# Tuning an antibody Fv against the YcgL domain protein PMI1171

The target is the YcgL domain-containing protein PMI1171 from Proteus mirabilis.

Target sequence: MKMICAIYRSTKRDQTYLYIEKKDDFSRIPEELLQSFGEPQFAMLLDLAQRQRLANADIEKVKQALTDQGFYLQVPPPVESMLNAYLDELKNSEKTE

Starting Fv, numbered sequentially along each chain: VH: QVQLQESGPGLVKPSETLSLTCTVSGFSLTKYNLHWVRQAPGKGLEWLGVIYLLGDTDYNTPFTSRLTISVDTSKNQFSLKLSSVTAADTAVYYCARDDSGALVHWGQGTLVTVSS VL: EIVLTQSPDFQSVTPKEKVTITCRASQSVLDMLHWYQQKPDQSPKLLIKHISTLASGIPSRFSGSGSGTDFTLTINSLEAEDAATYYCQQSLDGVVTFGQGTKLEIK

In silico complex, binder last:
Amino acid sequence: MKMICAIYRSTKRDQTYLYIEKKDDFSRIPEELLQSFGEPQFAMLLDLAQRQRLANADIEKVKQALTDQGFYLQVPPPVESMLNAYLDELKNSEKTE
Amino acid sequence: QVQLQESGPGLVKPSETLSLTCTVSGFSLTKYNLHWVRQAPGKGLEWLGVIYLLGDTDYNTPFTSRLTISVDTSKNQFSLKLSSVTAADTAVYYCARDDSGALVHWGQGTLVTVSS
Amino acid sequence: EIVLTQSPDFQSVTPKEKVTITCRASQSVLDMLHWYQQKPDQSPKLLIKHISTLASGIPSRFSGSGSGTDFTLTINSLEAEDAATYYCQQSLDGVVTFGQGTKLEIK
């Protein structure tokens, strides 16, 4: 059987995505979440039943969240991780100067 | 301005791997879904597959064992590899960018001929 | 797999006539149905997205209608430059299919 979800990109927050059960049906998403998410930009429809993995999310957590609350919010990795990678890059550049 | 341009060899021998590259400009590869479509001479459009902005892929069923679509963000490119080609794979190959399910922006296409 | 069937396969038409092309889906595609025009040796060009929304730069003589499984592309008062092959396309579940095409020629 199919389990199609609709995925939207945030206009206010980078690397932030909202998975919902039905395209253009935001009725199960908390109002506060929608306000902080911004105007959703439709990105794709995806059938979760025909795949074992997602490239950027835990598919079982996504399926469970869609079943339990009707949406899944994907946020970017912690800022510390990205900052540390950038600082390491700067240190390597200073070394080679 | 959004542009897509296919490149690769125009002639491929049977049983070898067809490799094509689409070079893009005017948009970020990681913010859009990206498709390959082909058209055999005198025939209709045949969808091959998509790489989604989040990195997942879907391939048209006849091609699942032979087709790989990938992205190289450092080069502003995404690529198609089709293994074990035959004369039936002779076609014009297009890359295209998805806007809400519609393929709004297309490359100009590149002819690939599979021949000994 | 969702199959799109266009009618007719071929139509020879007189300028200024109204032309209708149909696309039938094997199952509901909701509003995820789009139309393309392709002239010889050119890339396909998006005409209409989501059943009825005209793409940027497309003349108003083109229109689309329908719902669910039955869709129509209409050219109201055909121009000579509209001689081309037309395709419908669905994008319901991330997987794409095209109709087989409808070729329009000028009489």

Every structure and change in binding described here is a computed prediction, unconfirmed by measurement.

## CDR-L1 and CDR-H3 around target K23 and F42

The first variant combines light-chain D31M and M32L. The aspartate only grazes target K23, while the methionine rests against target K23, F42 and L45. The pair appears strongly detrimental to predicted binding. No reliable pose emerges, so contacts cannot tell us which edit is responsible. The starting design remains the parent, meaning the best design so far.

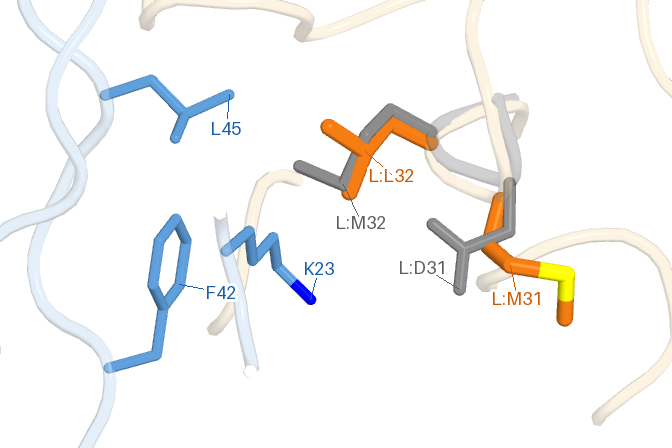
Light-chain D31M and M32L laid onto the parent's pose near target K23, F42 and L45, with old side chains gray, new ones orange and target residues blue. Only one of the repeated predictions is pictured each time, with dashes for its possible hydrogen bonds; only those that persist from model to model count as bonds in the text.

Next is light-chain D31E, at the same aspartate that brushes target K23. The model's output is greatly improved binding. The glutamate forms a salt bridge with that lysine, probably helped by its extra reach. Other contacts also change: heavy-chain S100 gains a hydrogen bond to the target F42 backbone, and heavy-chain N33 loses its bond to target A43. This becomes the parent.

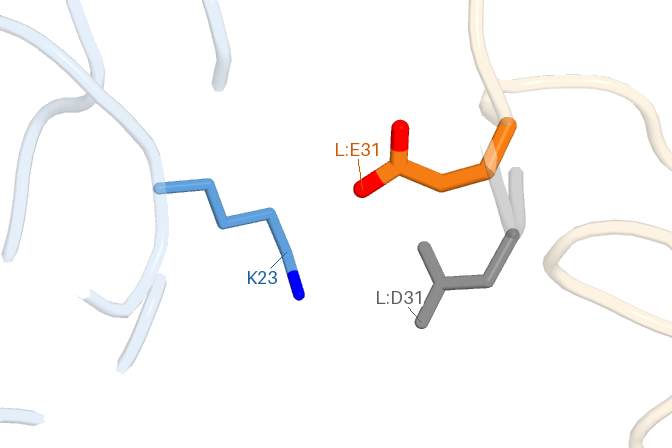
Light-chain D31E beside target K23.

Light-chain L30I and E31D change a leucine that skims target L45 and the glutamate paired with target K23. This variant is predicted to bind far less tightly than the parent. The isoleucine has no stable contact, and heavy-chain packing on target R9 and A43 is reduced. Here the aspartate keeps the salt bridge, so merely having that bridge is not enough. Its geometry, or the branched neighbor, may matter.

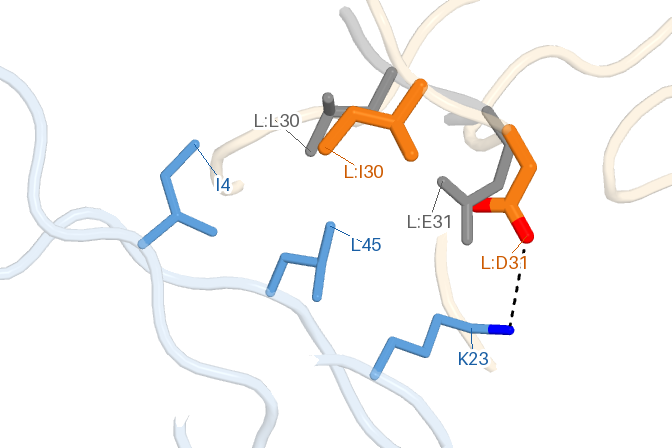
Light-chain L30I and E31D with target I4, K23 and L45.

Heavy-chain G101A enlarges a CDR-H3 residue just touching target A43, while light-chain E31R reverses the charge facing target K23. In the model, the combination looks very harmful to binding. The arginine finds no steady partner, as you might expect beside a lysine. The alanine only brushes target F42 and A43, and neighboring heavy-chain S100 lets go of target F42. Either edit could be costly.

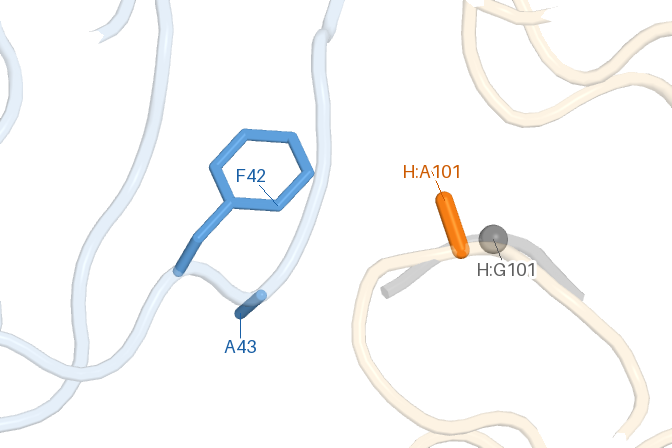
Heavy-chain G101A next to target F42 and A43.

## CDR-H2 at the target's R51 to N56 loop, plus CDR-L1

Heavy-chain L54S and D58T replace a leucine lying against target I7 and Y17 and an aspartate salt-bridged to target R51. The prediction is severely impaired binding. The serine keeps the backbone hydrogen bond to target N56 but loses the packing, and the threonine offers target R51 only a neutral hydrogen bond. Lost hydrophobic contact and lost charge pairing are both plausible causes.

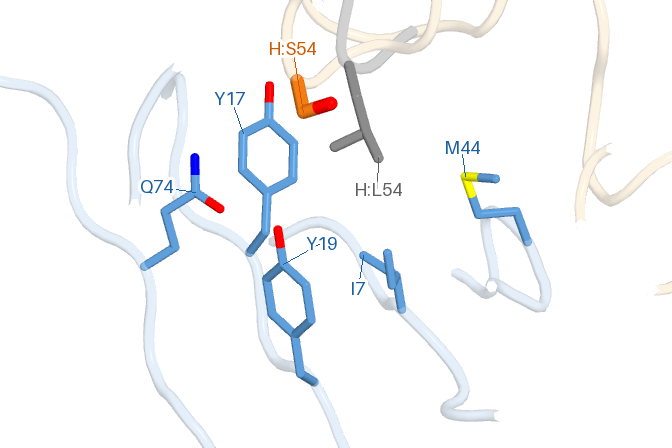
Heavy-chain L54S among target I7, Y17, Y19, M44 and Q74.

Heavy-chain D56I edits an aspartate that sits against target L54 and A55 and hydrogen-bonds to the latter's backbone. Taken alone, it is expected to make binding much weaker than the parent's. The isoleucine touches target R51, L54 and A55, but its side chain cannot hydrogen-bond, and heavy-chain packing on target R9 and A43 thins out. Nonpolar contact seems a poor substitute where the target's backbone needs a polar partner.

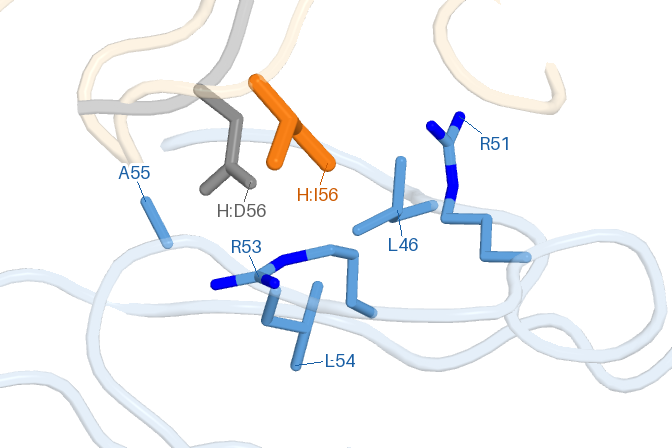
Heavy-chain D56I with target L46, R51, R53, L54 and A55.

Heavy-chain T57I and light-chain L30E alter residues in faint contact with target R51 and L45, respectively. Together they appear beneficial to modelled binding. The isoleucine makes no lasting contact and the glutamate only skims target I4 and L45, so their own contacts do not explain the gain. It may be indirect: heavy-chain Y32 replaces heavy-chain K31 in packing against target R9, and light-chain D93 gains a hydrogen bond to the target D47 backbone. Both edits carry forward.

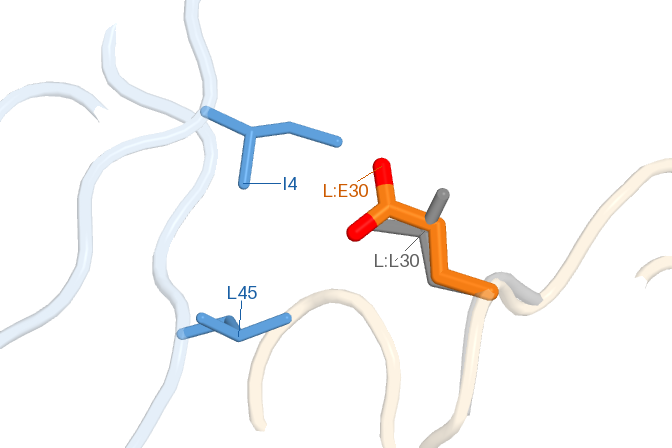
Light-chain L30E near target I4 and L45, with the old binder laid onto the new pose.

## CDR-H1 and CDR-H2 over target R9, Y17 and M44

Heavy-chain K31R comes with heavy-chain Y52T. The lysine has a salt bridge to target D14 and bonds through its backbone to target R9, while the tyrosine leans on target M44. The model returns improved binding, and this becomes the parent. The arginine keeps the backbone bond, gives up the salt bridge, and hydrogen-bonds to target Q41 and the target S10 backbone. It also lies against target R9 despite their like charges. The threonine still meets target M44, now joined by heavy-chain L53, and the heavy-chain D99 backbone bonds to target R9. The loops may be seating better, though neither edit can take sole credit.

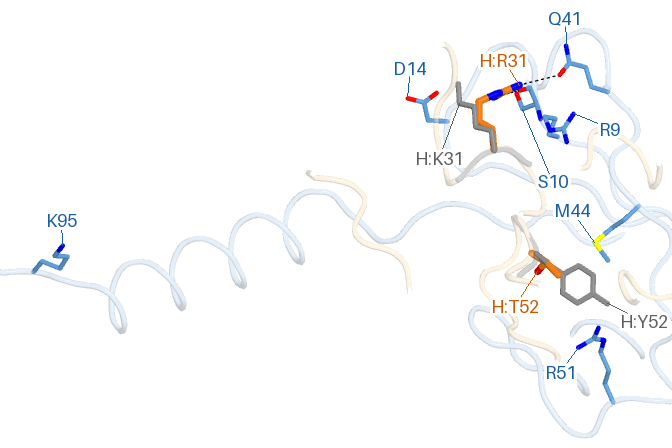
Heavy-chain K31R and Y52T with target residues including R9, S10, D14, Q41 and M44.

Heavy-chain T52Q lengthens the residue resting on target M44. By the prediction, this variant may well bind as tightly as the parent. The glutamine only grazes target M44 and R51, and some heavy-chain contact with target R9 goes, while heavy-chain D56 regains packing against target A55. These shifts may cancel out. The parent stays.

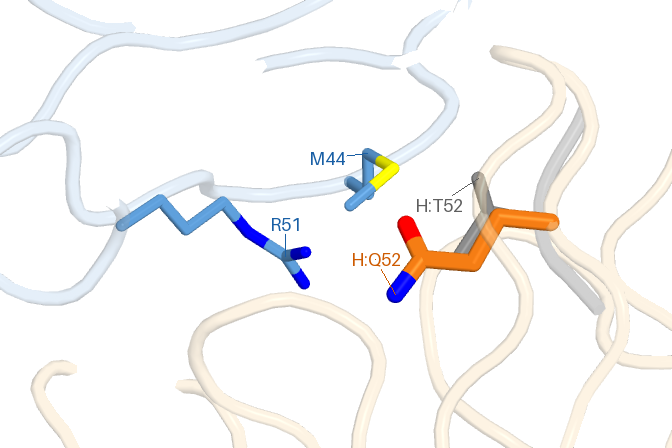
Heavy-chain T52Q near target M44 and R51.

Heavy-chain T52S instead trims a methyl group from that threonine on target M44. The edit appears inconsequential for predicted binding and is not kept. The serine has no steady contact at all, while heavy-chain D56 again settles against target A55. Direct packing from heavy-chain position 52 seems dispensable.

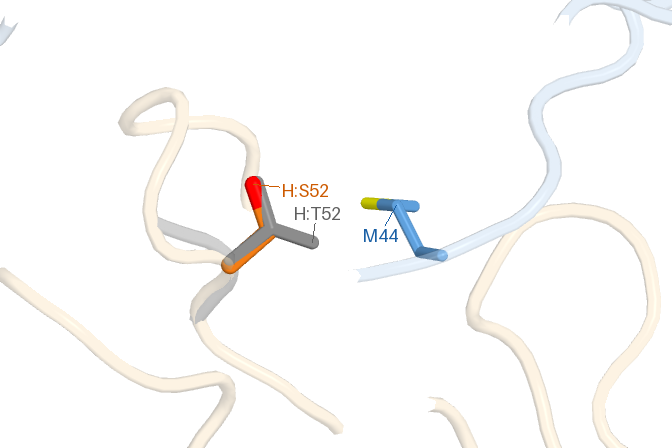
Heavy-chain T52S beside target M44.

Heavy-chain R31G and T52S remove the side chain that reaches target R9, S10 and Q41 and shorten the one on target M44. Computed binding is essentially unaltered, so the parent stands. The serine again loses touch, but the glycine retains the backbone bond to target R9, and heavy-chain T30 picks up target Q15. The arginine's side-chain contacts are probably worth less than they look.

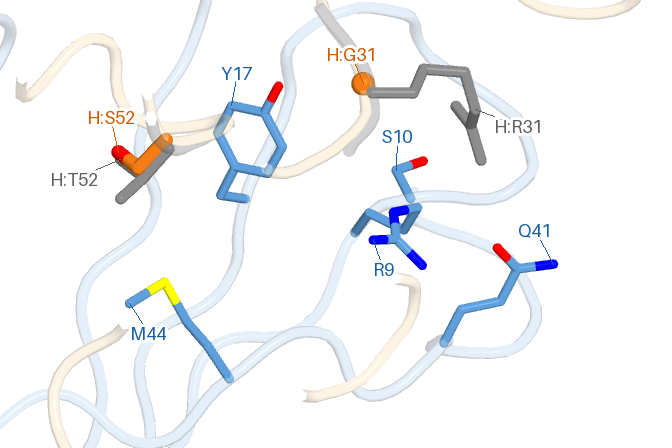
Heavy-chain R31G and T52S with target R9, S10, Y17, Q41 and M44.

Heavy-chain T30V and L53M change residues whose backbones both hydrogen-bond to target Y17. The leucine also nestles among target R9, Y17, A43 and M44. The variant is expected to bind about as tightly as the parent and is not adopted. The valine loses its hydrogen bond, while the methionine preserves the leucine's contacts and adds target I7. A flexible hydrophobic chain seems to fit here, although opposing effects could be hidden in the pair.

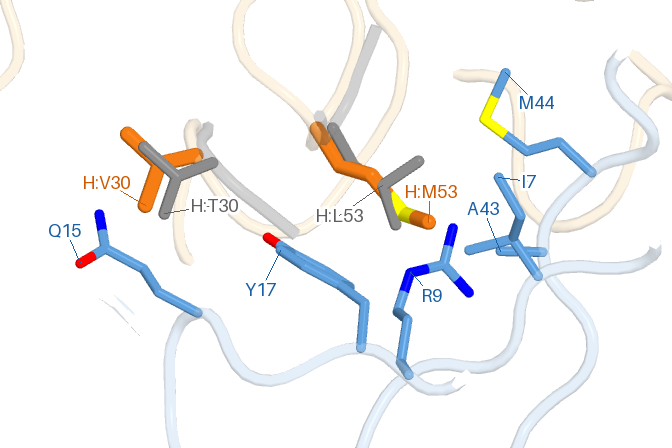
Heavy-chain T30V and L53M among target I7, R9, Q15, Y17, A43 and M44.

Heavy-chain R31N and light-chain E30L replace the arginine at target R9, S10 and Q41 and a glutamate that now lies against target L45. The edits look neutral for modelled binding, leaving the parent in place. The asparagine keeps the backbone bond to target R9 and the leucine keeps the contact with target L45, suggesting that neither charge is essential.

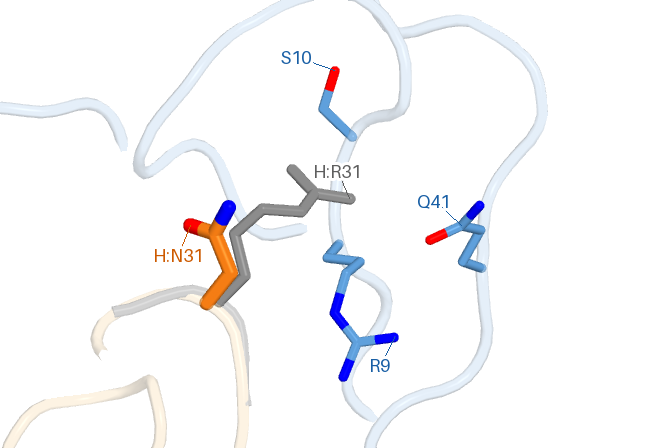
Heavy-chain R31N near target R9, S10 and Q41.

Heavy-chain L53Y puts an aromatic ring where leucine meets target R9, Y17, A43 and M44. The model reports sharply impaired binding. The tyrosine still touches target Y17, A43 and M44, but loses both the contact with target R9 and the backbone bond to target Y17. Heavy-chain L54 also comes off target I7, and heavy-chain D99 loses its bond to target R9. The ring is probably too bulky and rigid for a site that accommodates leucine or methionine.

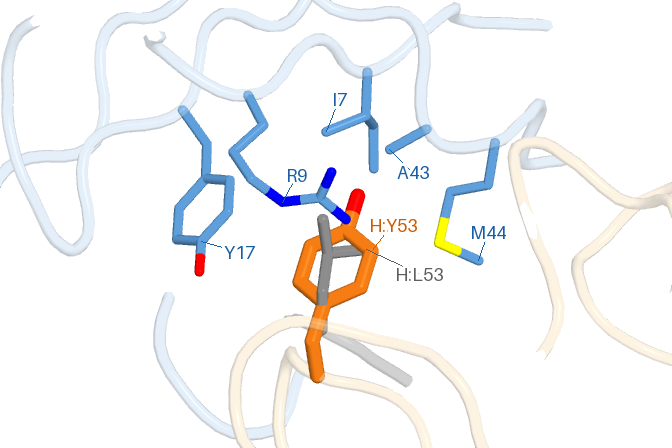
Heavy-chain L53Y among target I7, R9, Y17, A43 and M44.

## CDR-L1 at the target's N-terminus

Light-chain Q27D changes a glutamine that hardly reaches target K2. On its own, it is predicted to leave binding about as tight as the parent's, and it is not kept. The aspartate does form a salt bridge with that lysine. Near a presumably mobile chain end, the attraction may only just repay the cost of shedding water and ordering the side chains.

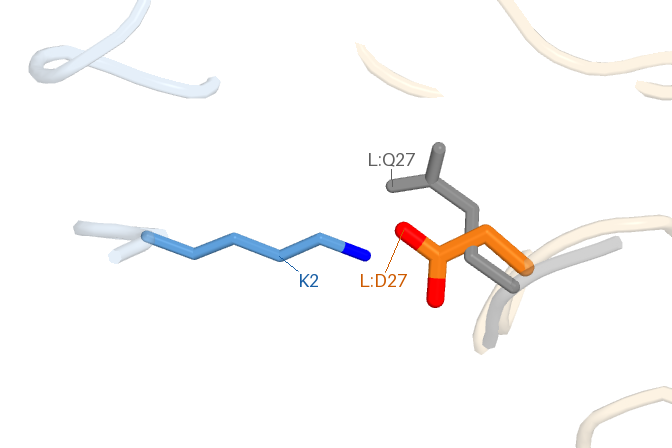
Light-chain Q27D beside target K2.

## The heavy-chain loops across the target's strands

Heavy-chain L54H replaces the leucine that now covers target I7, Y17 and Y19. The edit appears detrimental to computed binding. The histidine keeps target I7 and the backbone bond to target N56, but trades the tyrosines for target M44. A flat, polar ring likely suits this patch less well, even with a new salt bridge nearby between heavy-chain D56 and target R51.

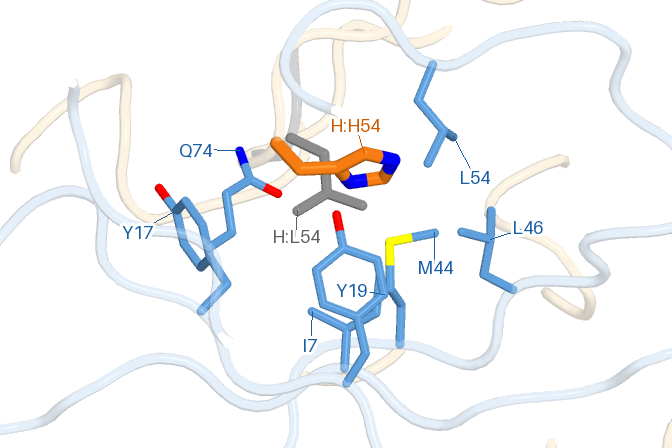
Heavy-chain L54H with target residues including I7, Y17, Y19 and M44.

Heavy-chain R31Q changes only the arginine contacting target R9, S10 and Q41. The output is practically unchanged predicted binding, and the parent is retained. Only the backbone bond to target R9 survives, as with glycine and asparagine, which supports the idea that this position works mainly through its backbone.

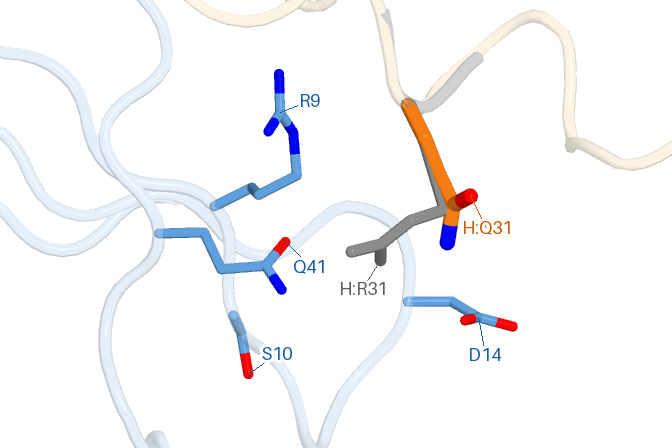
Heavy-chain R31Q near target R9, S10, D14 and Q41.

Heavy-chain N33M and D56L replace an asparagine brushing target M44 and the aspartate that touches target L54 and bonds to the target A55 backbone. This variant is modelled as binding far less tightly than the parent. The pose shifts, with the methionine on target M44 and the leucine on target L46 and R53. The bond to target A55 disappears, and heavy-chain R31, Y32 and L53 lose contacts with target R9. This echoes heavy-chain D56I, although the methionine may share the blame.

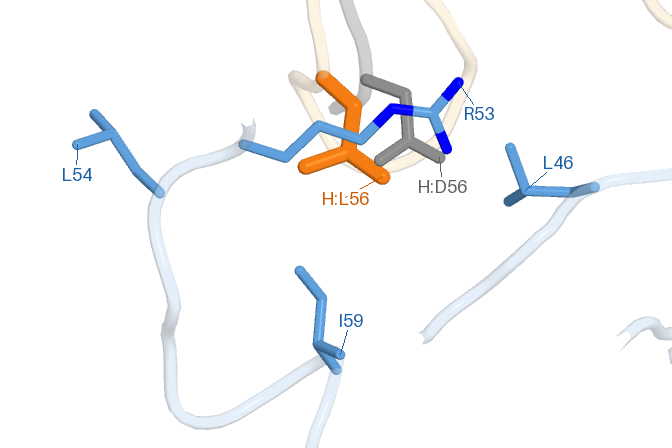
Heavy-chain D56L near target L46, R53, L54 and I59, with the old binder laid onto the new pose.

## The interface as a whole

The best design overall carries heavy-chain K31R, Y52T and T57I with light-chain L30E and D31E. It has a confidently modelled interface and is predicted to bind far better than the start.

Final Fv: VH: QVQLQESGPGLVKPSETLSLTCTVSGFSLTRYNLHWVRQAPGKGLEWLGVITLLGDIDYNTPFTSRLTISVDTSKNQFSLKLSSVTAADTAVYYCARDDSGALVHWGQGTLVTVSS VL: EIVLTQSPDFQSVTPKEKVTITCRASQSVEEMLHWYQQKPDQSPKLLIKHISTLASGIPSRFSGSGSGTDFTLTINSLEAEDAATYYCQQSLDGVVTFGQGTKLEIK

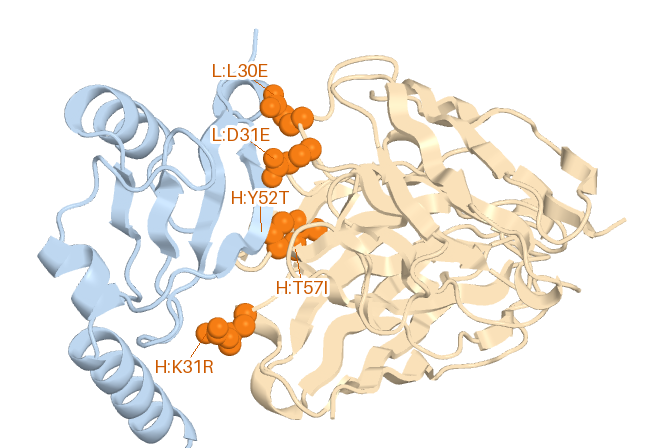
The whole final complex, with the target pale blue, the binder pale orange and side chains that differ from the start as orange spheres.

The predictions favor a hydrophobic CDR-H2 tip against the target's strands: leucine or possibly methionine at heavy-chain 53, over target R9, Y17, A43 and M44, and leucine at heavy-chain 54, over target I7, Y17 and Y19. Around it they favor acidic anchors, especially heavy-chain D56 at the target A55 backbone and light-chain E31 at target K23, the only gain traced to a single edit. Heavy-chain D58 at target R51, light-chain M32 on target F42 and L45, and heavy-chain G101 also look worth keeping, though each is tested only in a pair.

There is more freedom at heavy-chain 31, where every residue tried keeps the backbone bond to target R9, and at heavy-chain 52, where threonine, serine and glutamine fare alike. An added salt bridge to target K2 brings no clear predicted benefit. The predictions argue against tyrosine at heavy-chain 53, polar residues at heavy-chain 54, aliphatic residues at heavy-chain 56 and, less certainly, a positive charge facing target K23.